The target is esterase HI_1161 from Pasteurellaceae, and the binder is an 85-residue minibinder.

Target sequence: MIWKTTPNIQELNALCQNCAVSHLGIEFTDYGTDWLAATLEVNERTTQPFGLLHGGVSAALAETVASAAALLCCKKDQIPVGKELTIQHLKPVKQGKVTAKTQLVAADNVEHIWDITLYNERQDICAISQLVLKVIGK

Starting binder sequence: SDVEELMRLLRRLAREAIERGERDRALSLIARNEEAIEFLRRKLPGAPMIVDDEEEPPKLIILAPGVTVTAYFDSRGEFVIEVER

Folding the sequences together gives this model.
């Protein structure tokens, strides 16, 4: 188990009220011993002008789930701050729910690397992403 | 086995760090090494590399399904790899 603080889905969602996370409809859903998941819906708040899920919204989902996971792997006097996000868009998403699952790649007391895989409702991978975070003192 | 191949990779990367005069950062350099990351992604998926420096000596811990691989420099400066099932 990689968690220094065990994930609590209700607390994560409460923490994200009244900010960009909740405005995009991003919700944390589940976790395991080494992963965390979140979802969003394709709707008028999340689509680009031609009716597909906006690629930047996919990126926001990826960054959100990985940043939360990284926080739960940090010491209590530390906070992870996003340094670099990469994302490859593999399939367009027109409707339904998108799920992002993040998994730890590498961590030390200075930097984390997390992978994120995004799935459409058919469980096809629609995007893959990586987030690098710097660990700083609070 | 994939674990034996991993051990050979870790030893080579540690030796390369030593040869560059970077022993004190070797574990972090291994954890961030693209070849090591890609190896784990392909051969031992879901196995993160964690550098734990809360106690001496610092350790590189790789958490694979059913096996934990731990690497560190011992008190004599030797690179040691331990495998626990």
């Amino acid at each position: 188990m990689i968690w220094k603080t065990t994930p609590n889905i209700q607390e994560l969602n409460a923490l994200c009220q009244n900010c960009a996370v909740s405005h995009l409809g991003i919700e944390f859903t589940d976790y395991g011993t080494d992963w965390l998941a979140a979802t969003l819906e394709v709707n008028e708040r999340t689509t680009q002008p031609f009716g597909l899920l906006h690629g930047g919204v996919s990126a926001a989902l990826a960054e959100t789930v990985a940043s939360a996971a990284a926080l739960l792997c940090c010491k209590k006097d530390q906070i992870p701050v996003g340094k670099e996000l990469t994302i490859q868009h593999l399939k367009p998403v027109k409707q339904g729910k998108v799920t992002a699952k993040t998994q730890l790649v590498a961590a030390d007391n200075v930097e984390h690397i997390w992978d994120i895989t995004l799935y459409n409702e058919r469980q096809d991978i629609c995007a893959i992403s990586q987030l690098v975070l710097k660990v700083i003192g609070k | 086995s994939d674990v034996e191949e991993l051990m050979r990779l870790l030893r080579r990367l540690a030796r390369e760090a030593i040869e560059r005069g970077e022993r004190d950062r070797a574990l972090s350099l291994i954890a961030r090494n693209e070849e090591a990351i890609e190896f784990l992604r392909r051969k031992l998926p879901g196995a993160p590399m964690i550098v734990d420096d809360e106690e001496e000596p610092p350790k590189l811990i790789i958490l694979a399904p059913g096996v934990t691989v731990t690497a560190y420099f011992d008190s004599r400066g030797e690179f040691v790899i331990e495998v626990e099932r």

Everything said here about structure or binding was computed; none of it has been measured.

### Design 1: A31V + I37M + D53L

Model output for A31V + I37M + D53L on the starting design: binding to the target was strongly impaired. On helix 2, V31 packed against the target's A106, which A31 had hardly reached. On helix 3, M37 kept I37's contact with V105 and added I113. In the loop after the first strand, D53 had hydrogen-bonded to N109; L53 kept only a bond from its backbone, plus packing. S28's hydrogen bond to D108 and E54's salt bridge with K4 also disappeared. A plausible reason is the loss of polar contacts outweighing the added greasy ones, though the three swaps were not separated. The starting design stayed the current lead.

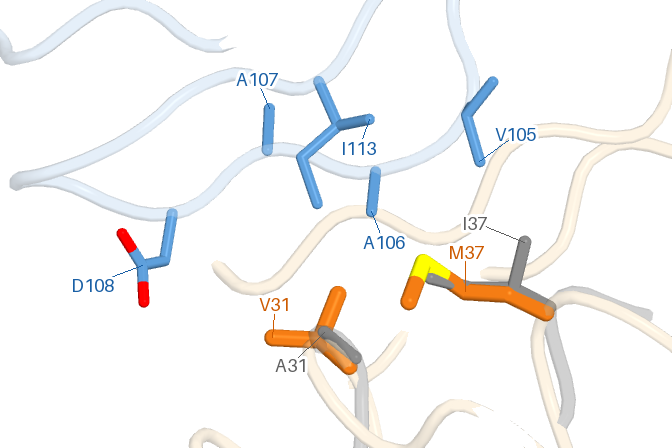
A31V and I37M beside the target's V105, A106, A107, D108 and I113, with old side chains in gray, new ones in orange and target residues in blue. The close-ups each come from a single predicted structure, whose polar contacts are dashed; the text follows the consensus of the predictions, so the two can differ.

### Design 2: S28N + R41K + P45G

In the presence of S28N + R41K + P45G, predicted binding to the target appeared enhanced, by a plain margin. N28 on helix 2 kept the hydrogen bond to the target's D108, and K41 on helix 3 kept the salt bridge with D115. Position 45, in the loop after helix 3, had no steady target contact before or after. The listed contacts therefore don't explain the gain; they show only that these swaps preserved the polar pairings. All three were carried forward in the new current lead.

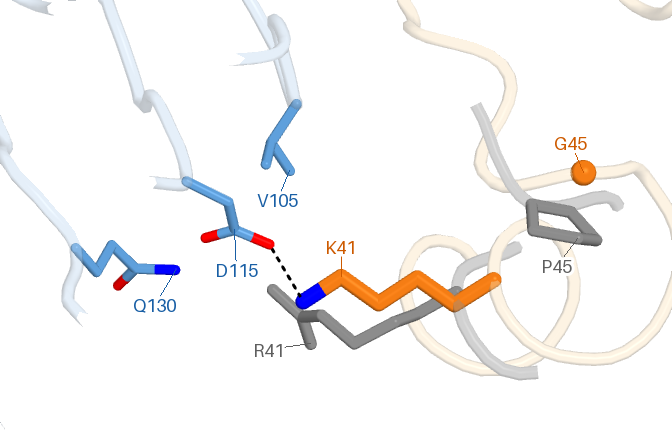
R41K and P45G, with the target's V105, D115 and Q130.

### Design 3: N28K + P48V + L63Y

What N28K + P48V + L63Y did, basically, was reduce predicted binding, and by a lot: the model no longer settled on a reliable binding pose. In the current lead, N28 hydrogen-bonded to the target's D108, P48 packed against L104 from the loop before the first strand, and L63 on the second strand only grazed I2. Lysine's charge should suit D108, so charge alone doesn't account for the result, and the blame can't be divided among the swaps. The current lead was kept.

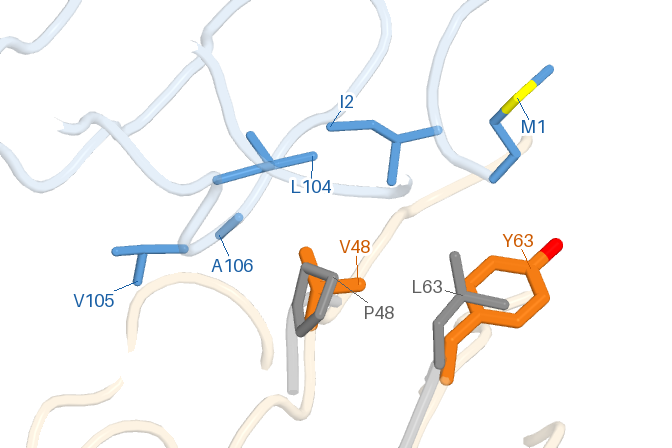
P48V and L63Y near the target's M1, I2, L104, V105 and A106.

### Design 4: E19A + N28S + I50Y

Variant E19A + N28S + I50Y behaved as a compromised binder in the model, plainly worse than the current lead though not drastically so. E19 on helix 1 had no steady target contact, and neither did A19. S28 still hydrogen-bonded to the target's D108. On the first strand, I50 had packed on L104, while Y50 spread over I2, L104 and A107. K41 gained packing on V105 and D53 a salt bridge with K75, but R32 lost its salt bridge with E111. That lost charge pairing may have mattered, but more contacts overall did not mean a better prediction. The current lead stood.

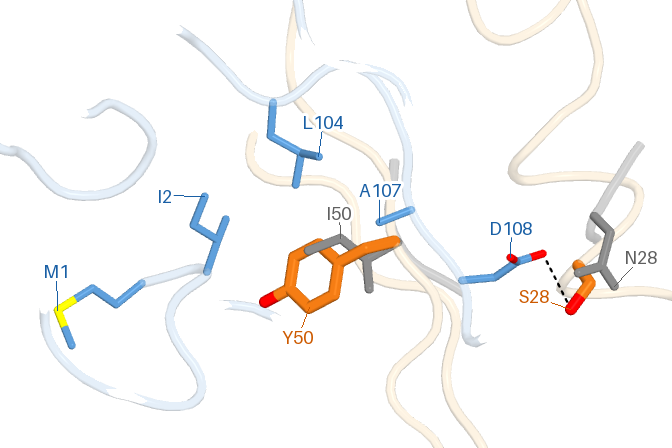
I50Y and N28S, with the target's M1, I2, L104, A107 and D108.

### Design 5: N28T + K41E + E54Q

Model output for N28T + K41E + E54Q: greatly weakened binding to the target. T28 hardly met the target's D108, where N28 had hydrogen-bonded. K41's salt bridge with D115 gave way to E41, a negative charge near another negative charge. In the loop, Q54 still packed on K75 but lost E54's salt bridge with K4. The likeliest contributor is the charge clash at D115, though all three positions lost something. None of the swaps was carried forward.

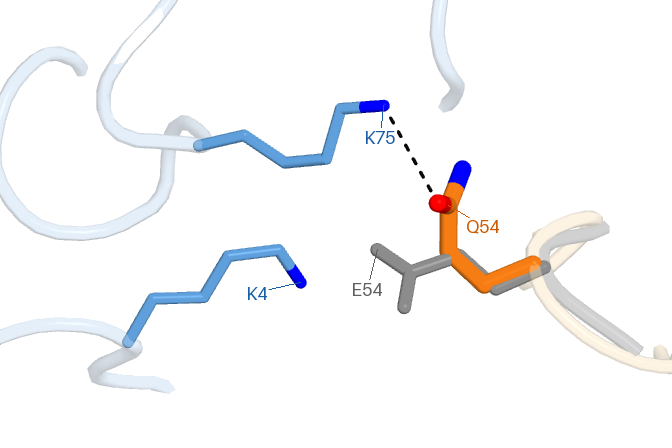
E54Q beside the target's K4 and K75.

### Design 6: I37V + K41I + M49R

In the presence of I37V + K41I + M49R, predicted binding appeared much diminished, with no dependable pose. Before the swaps, I37 packed on the target's V105, K41 paired with D115, and M49 on the first strand exchanged backbone hydrogen bonds with V105 and A107. I41 has no charge to offer D115, which probably hurt; the large, charged R49 may have hurt as well. The trial can't rank them. The current lead was unchanged.

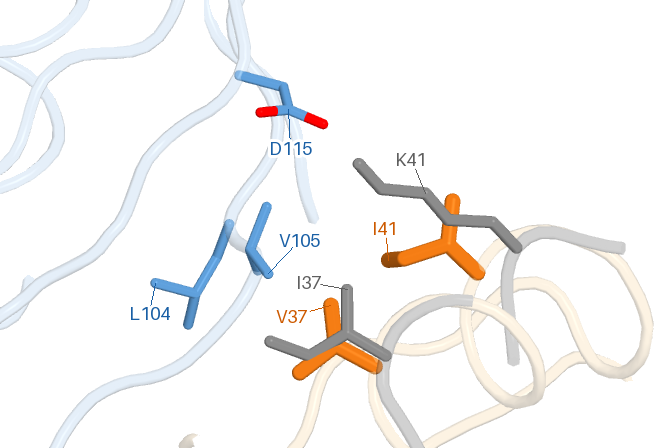
K41I and I37V laid onto the earlier design's pose, with the target's L104, V105 and D115.

### Design 7: N28A + A31E + V51I

What N28A + A31E + V51I did, basically, was cut predicted binding sharply, and the pose was lost. A28 can't replace N28's side-chain hydrogen bond to the target's D108. A31 had sat lightly against A106, and V51 on the first strand had bonded backbone to backbone with A107 while packing on D108. E31 would bring a negative charge close to the acidic D108, a probable liability. V51I is a mild change, but nothing here isolates its effect. The current lead remained.

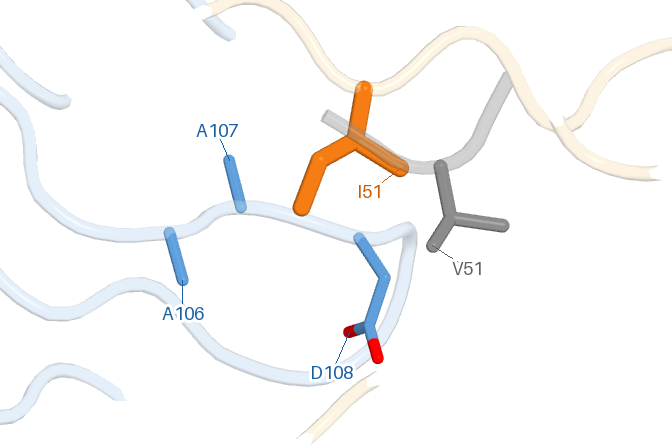
V51I laid onto the earlier design's pose, beside the target's A106, A107 and D108.

### Design 8: R32Q + K41A + D53N

Variant R32Q + K41A + D53N behaved as a badly compromised binder in the model, again without a trustworthy pose. The current lead had R32 on helix 2 in salt bridges with the target's D108 and E111, K41 paired with D115, and D53 hydrogen-bonded to N109. All three swaps removed a charge, two of them positive charges facing acidic target residues. Loss of that charge pairing is the likely reason. The current lead held.

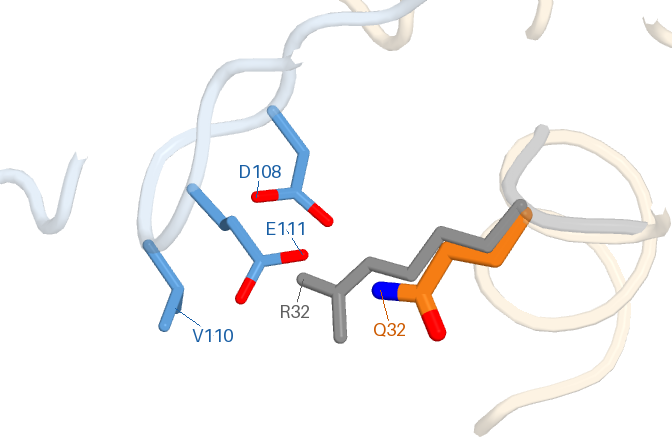
R32Q laid onto the earlier design's pose, with the target's D108, V110 and E111.

### Design 9: A31L + M49I + E54Q

Model output for A31L + M49I + E54Q: binding was heavily impaired, even though much of the interface persisted. L31 packed on the target's A106, A107 and D108, well beyond A31's reach. I49 kept the backbone hydrogen bonds to V105 and A107. Q54 hydrogen-bonded to K75 but gave up E54's salt bridge with K4, and R32 no longer packed on E111. The lost charge at position 54 may have contributed, but these contacts don't fully explain so large a drop. The current lead carried on.

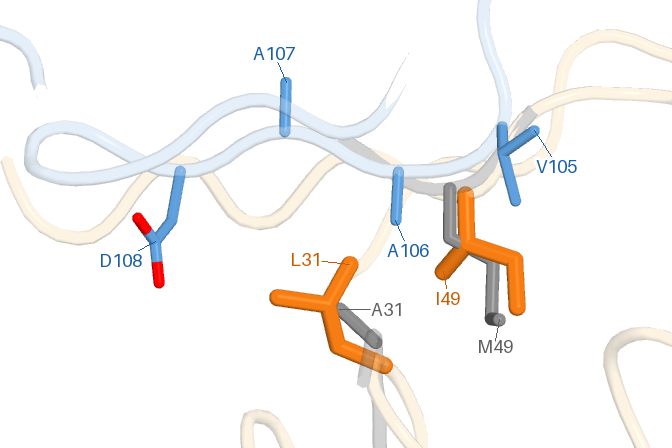
M49I and A31L, with the target's V105, A106, A107 and D108.

### Design 10: A31V + E34R + E54D

In the presence of A31V + E34R + E54D, predicted binding appeared plainly enhanced. V31 packed on the target's A106 and D108, where A31 had hardly touched. R34 on helix 3, like E34, made no steady target contact. D54 kept a negative charge and formed salt bridges with both K4 and K75. D53 also gained a salt bridge with K75, and I50 packed on I2, while R32 lost its packing on E111. Better charge pairing with the two lysines is a reasonable explanation, alongside the fuller contact at V31. All three swaps passed into the new current lead.

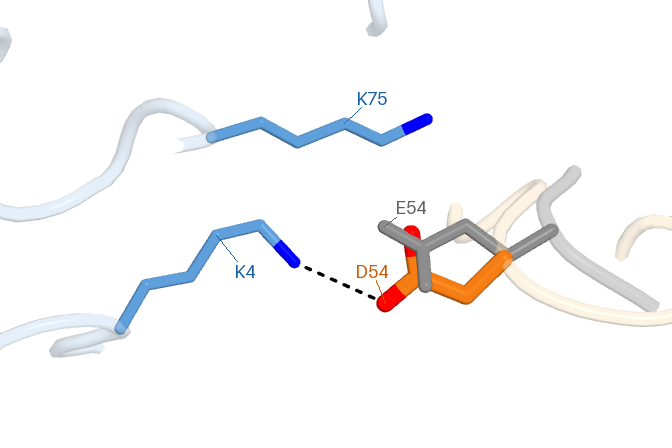
E54D between the target's K4 and K75.

### Design 11: R32N + V51Q + L63F

What R32N + V51Q + L63F did, basically, was reduce predicted binding severely, and the binder shifted on the target. N32 kept a hydrogen bond to D108 but lost R32's salt bridges with D108 and E111. Q51 lost V51's steady contacts with A107 and D108. F63 did pack on I2, and I37 and A47 found new neighbors, yet V31 and P48 lost their packing and M49 its bond to V105. Missing positive charge at position 32 probably contributed, but the three effects are entangled. The current lead stayed in place.

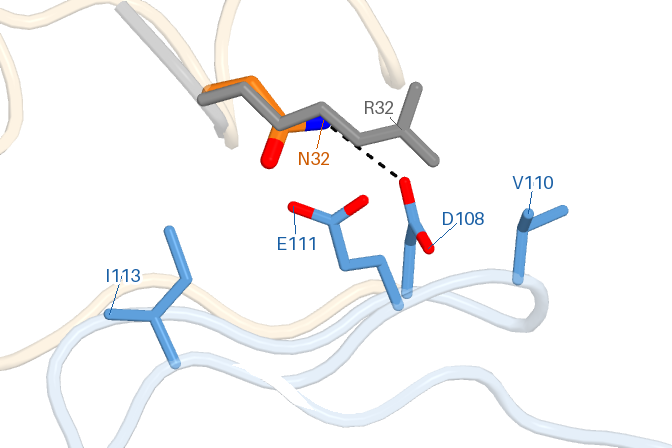
R32N near the target's D108, V110, E111 and I113.

### Design 12: K41W + P48I + D53N

Variant K41W + P48I + D53N behaved as a far weaker binder in the model, with no pose to rely on. In the current lead, K41 paired with the target's D115 and packed on V105, P48 packed on L104, and D53 both paired with K75 and hydrogen-bonded to N109. W41 and N53 are uncharged, so neither could keep its salt bridge; that is the probable weakness. The part played by I48 is unclear. The current lead was retained.

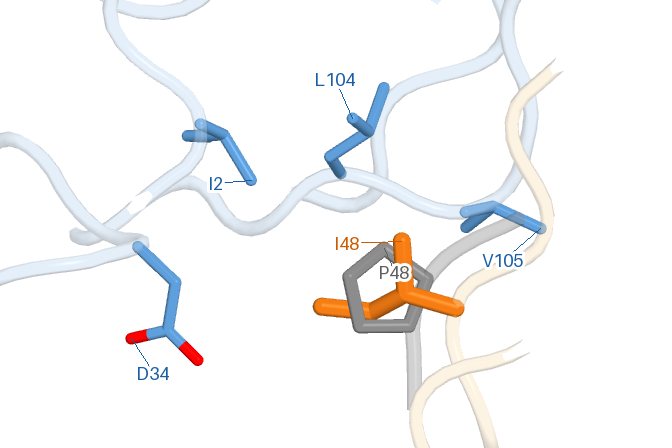
P48I, with the target's I2, D34, L104 and V105.

### Design 13: V31I + P58I + P65E

Model output for V31I + P58I + P65E: improved binding to the target, by a plain margin. I31 packed on A106, A107 and D108, adding A107 to V31's contacts. Positions 58 and 65, both in loops, had no steady target contact before or after. R32 regained packing on E111, while I50 lost its contact with I2. The slightly larger greasy side chain at 31 probably helped, though the loop swaps can't be ruled out. All three were carried forward in the new current lead.

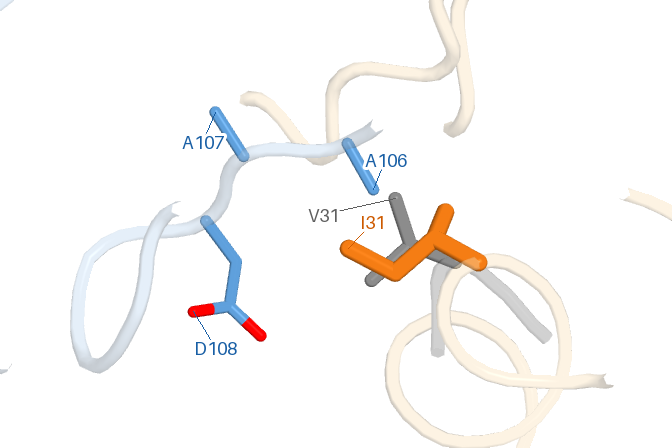
V31I against the target's A106, A107 and D108.

### Design 14: K41D + A47T + V51Q

In the presence of K41D + A47T + V51Q, predicted binding appeared greatly diminished, and the pose was no longer reliable. K41 had paired with the target's D115, A47 had lightly met V105, and V51 had bonded to A107's backbone while packing on D108. D41 would set a negative charge near D115, the likeliest problem, while Q51 put a polar side chain where a greasy one had packed. The current lead was untouched.

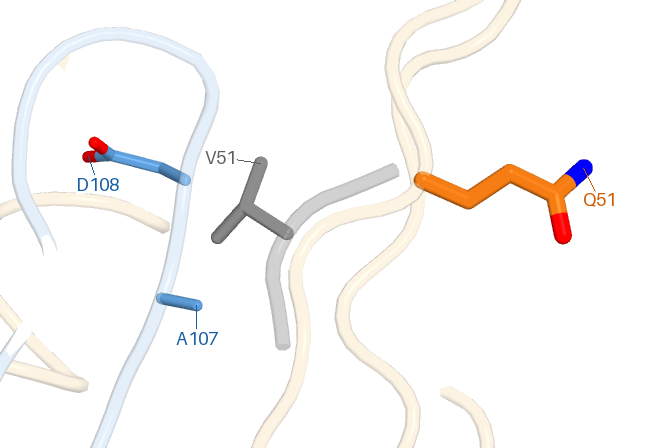
V51Q laid onto the earlier design's pose, beside the target's A107 and D108.

### Design 15: I31K + P48V + M49E

What I31K + P48V + M49E did, basically, was weaken predicted binding by a wide margin, leaving no firm pose. I31 had packed on the target's A106, A107 and D108, P48 on L104, and M49 had held its backbone bonds to V105 and A107. K31 could in principle attract D108, but it also puts a charge against two alanines, which may be the greater cost. The current lead was kept.

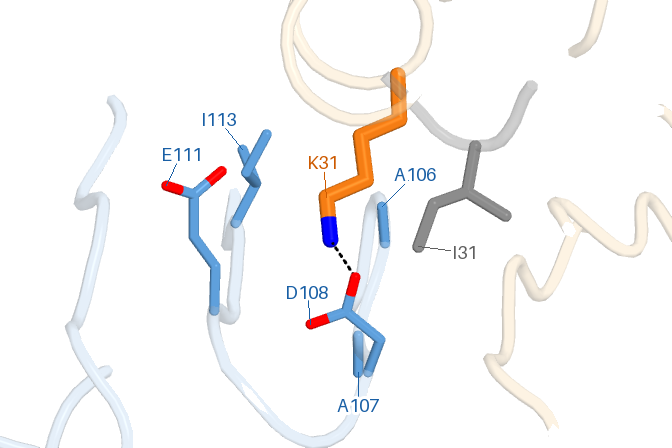
I31K, with the target's A106, A107, D108, E111 and I113.

### Design 16: I37T + M49G + I50P

Variant I37T + M49G + I50P behaved as a severely compromised binder in the model, without a stable pose. I37 had packed on the target's V105 and I50 on L104, on either side of M49's backbone bonds to V105 and A107. T37 is smaller and more polar, and G49 has no side chain, so reduced greasy contact is a likely factor. The swaps can't be told apart. The current lead stood.

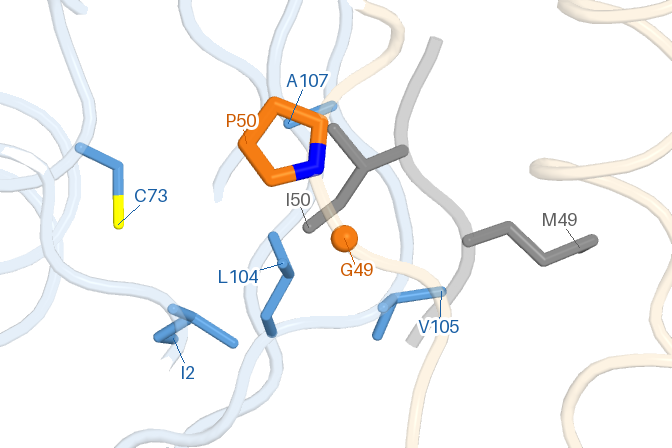
I50P and M49G near the target's I2, C73, L104, V105 and A107.

### Design 17: I31R + P48N + D53Y

Model output for I31R + P48N + D53Y: binding fell far below the current lead's, and no convincing pose emerged. The lead had I31 against the target's A106, A107 and D108, P48 against L104, and D53 in contact with both K75 and N109. Y53 has no negative charge for K75, and R31 replaced a greasy contact with a charged group; either could have contributed. The current lead did not change.

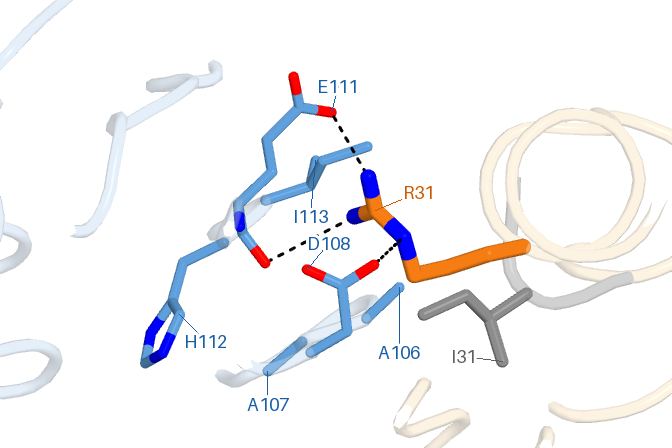
I31R, with the target's A106, A107, D108, E111, H112 and I113.

### Design 18: N28L + A47I + M49I

In the presence of N28L + A47I + M49I, predicted binding appeared much reduced, with the pose again unresolved. N28 had hydrogen-bonded to the target's D108, A47 had brushed V105, and M49 had held backbone bonds to V105 and A107. L28 can't make a side-chain hydrogen bond to D108, a plausible reason for some of the loss. How much the added bulk at 47 and 49 mattered is unknown. None of the swaps was kept.

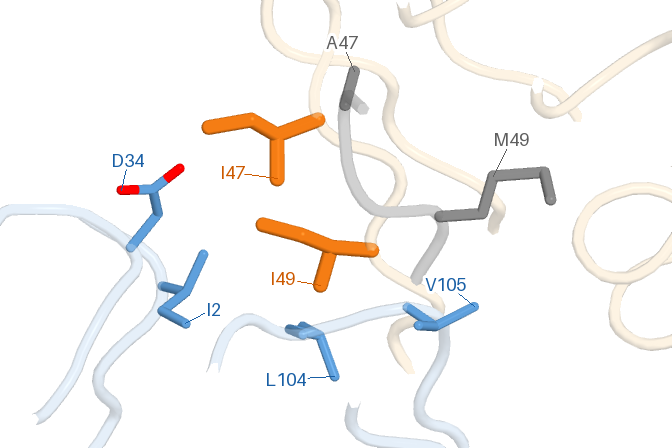
M49I and A47I, with the target's I2, D34, L104 and V105.

### The final lead

Design 13 finished as the overall best, predicted to bind far better than the starting design. It carries S28N, A31I, E34R, R41K, P45G, E54D, P58I and P65E.

Final binder sequence: SDVEELMRLLRRLAREAIERGERDRALNLIIRNREAIEFLKRKLGGAPMIVDDDEEPIKLIILAEGVTVTAYFDSRGEFVIEVER

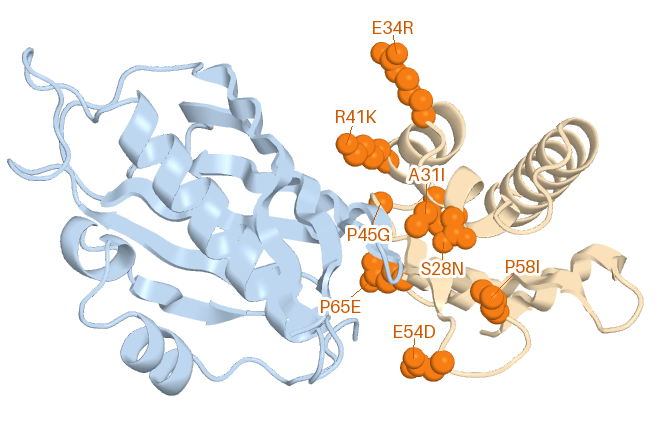
The whole final complex, with the target in pale blue, the binder in pale orange and the side chains that differ from the start as orange spheres.

### What this target wants from a binder

The predictions favor matching the target's charges. Its acidic D108, E111 and D115 faced R32 and K41 on the binder's helices, and its basic K4 and K75 faced D53 and D54 in the loop. Keep positive charge at 32 and 41, and negative charge at 53 and 54. Designs that dropped these charges fared worse, though always with other swaps present.

At 31, a medium-sized greasy side chain looks best: valine and then isoleucine appeared in improved designs, while glutamate, lysine and arginine appeared only in poor ones. Valine and leucine also featured in poor combinations, so packing here is no guarantee. At 28, asparagine is the safest choice; serine kept the hydrogen bond to D108 but came with a weaker design.

Along the first strand, the predictions favor leaving M49, I50 and V51 alone, along with nearby P48 and I37 on helix 3. Together they line the target's L104 to D108 through greasy packing and backbone bonds. No swap at these positions appeared in an improved design, but none was tested alone, so the evidence supports caution, not a firm ban. Avoid negative charge at 41 above all, and don't judge a swap by added contacts alone.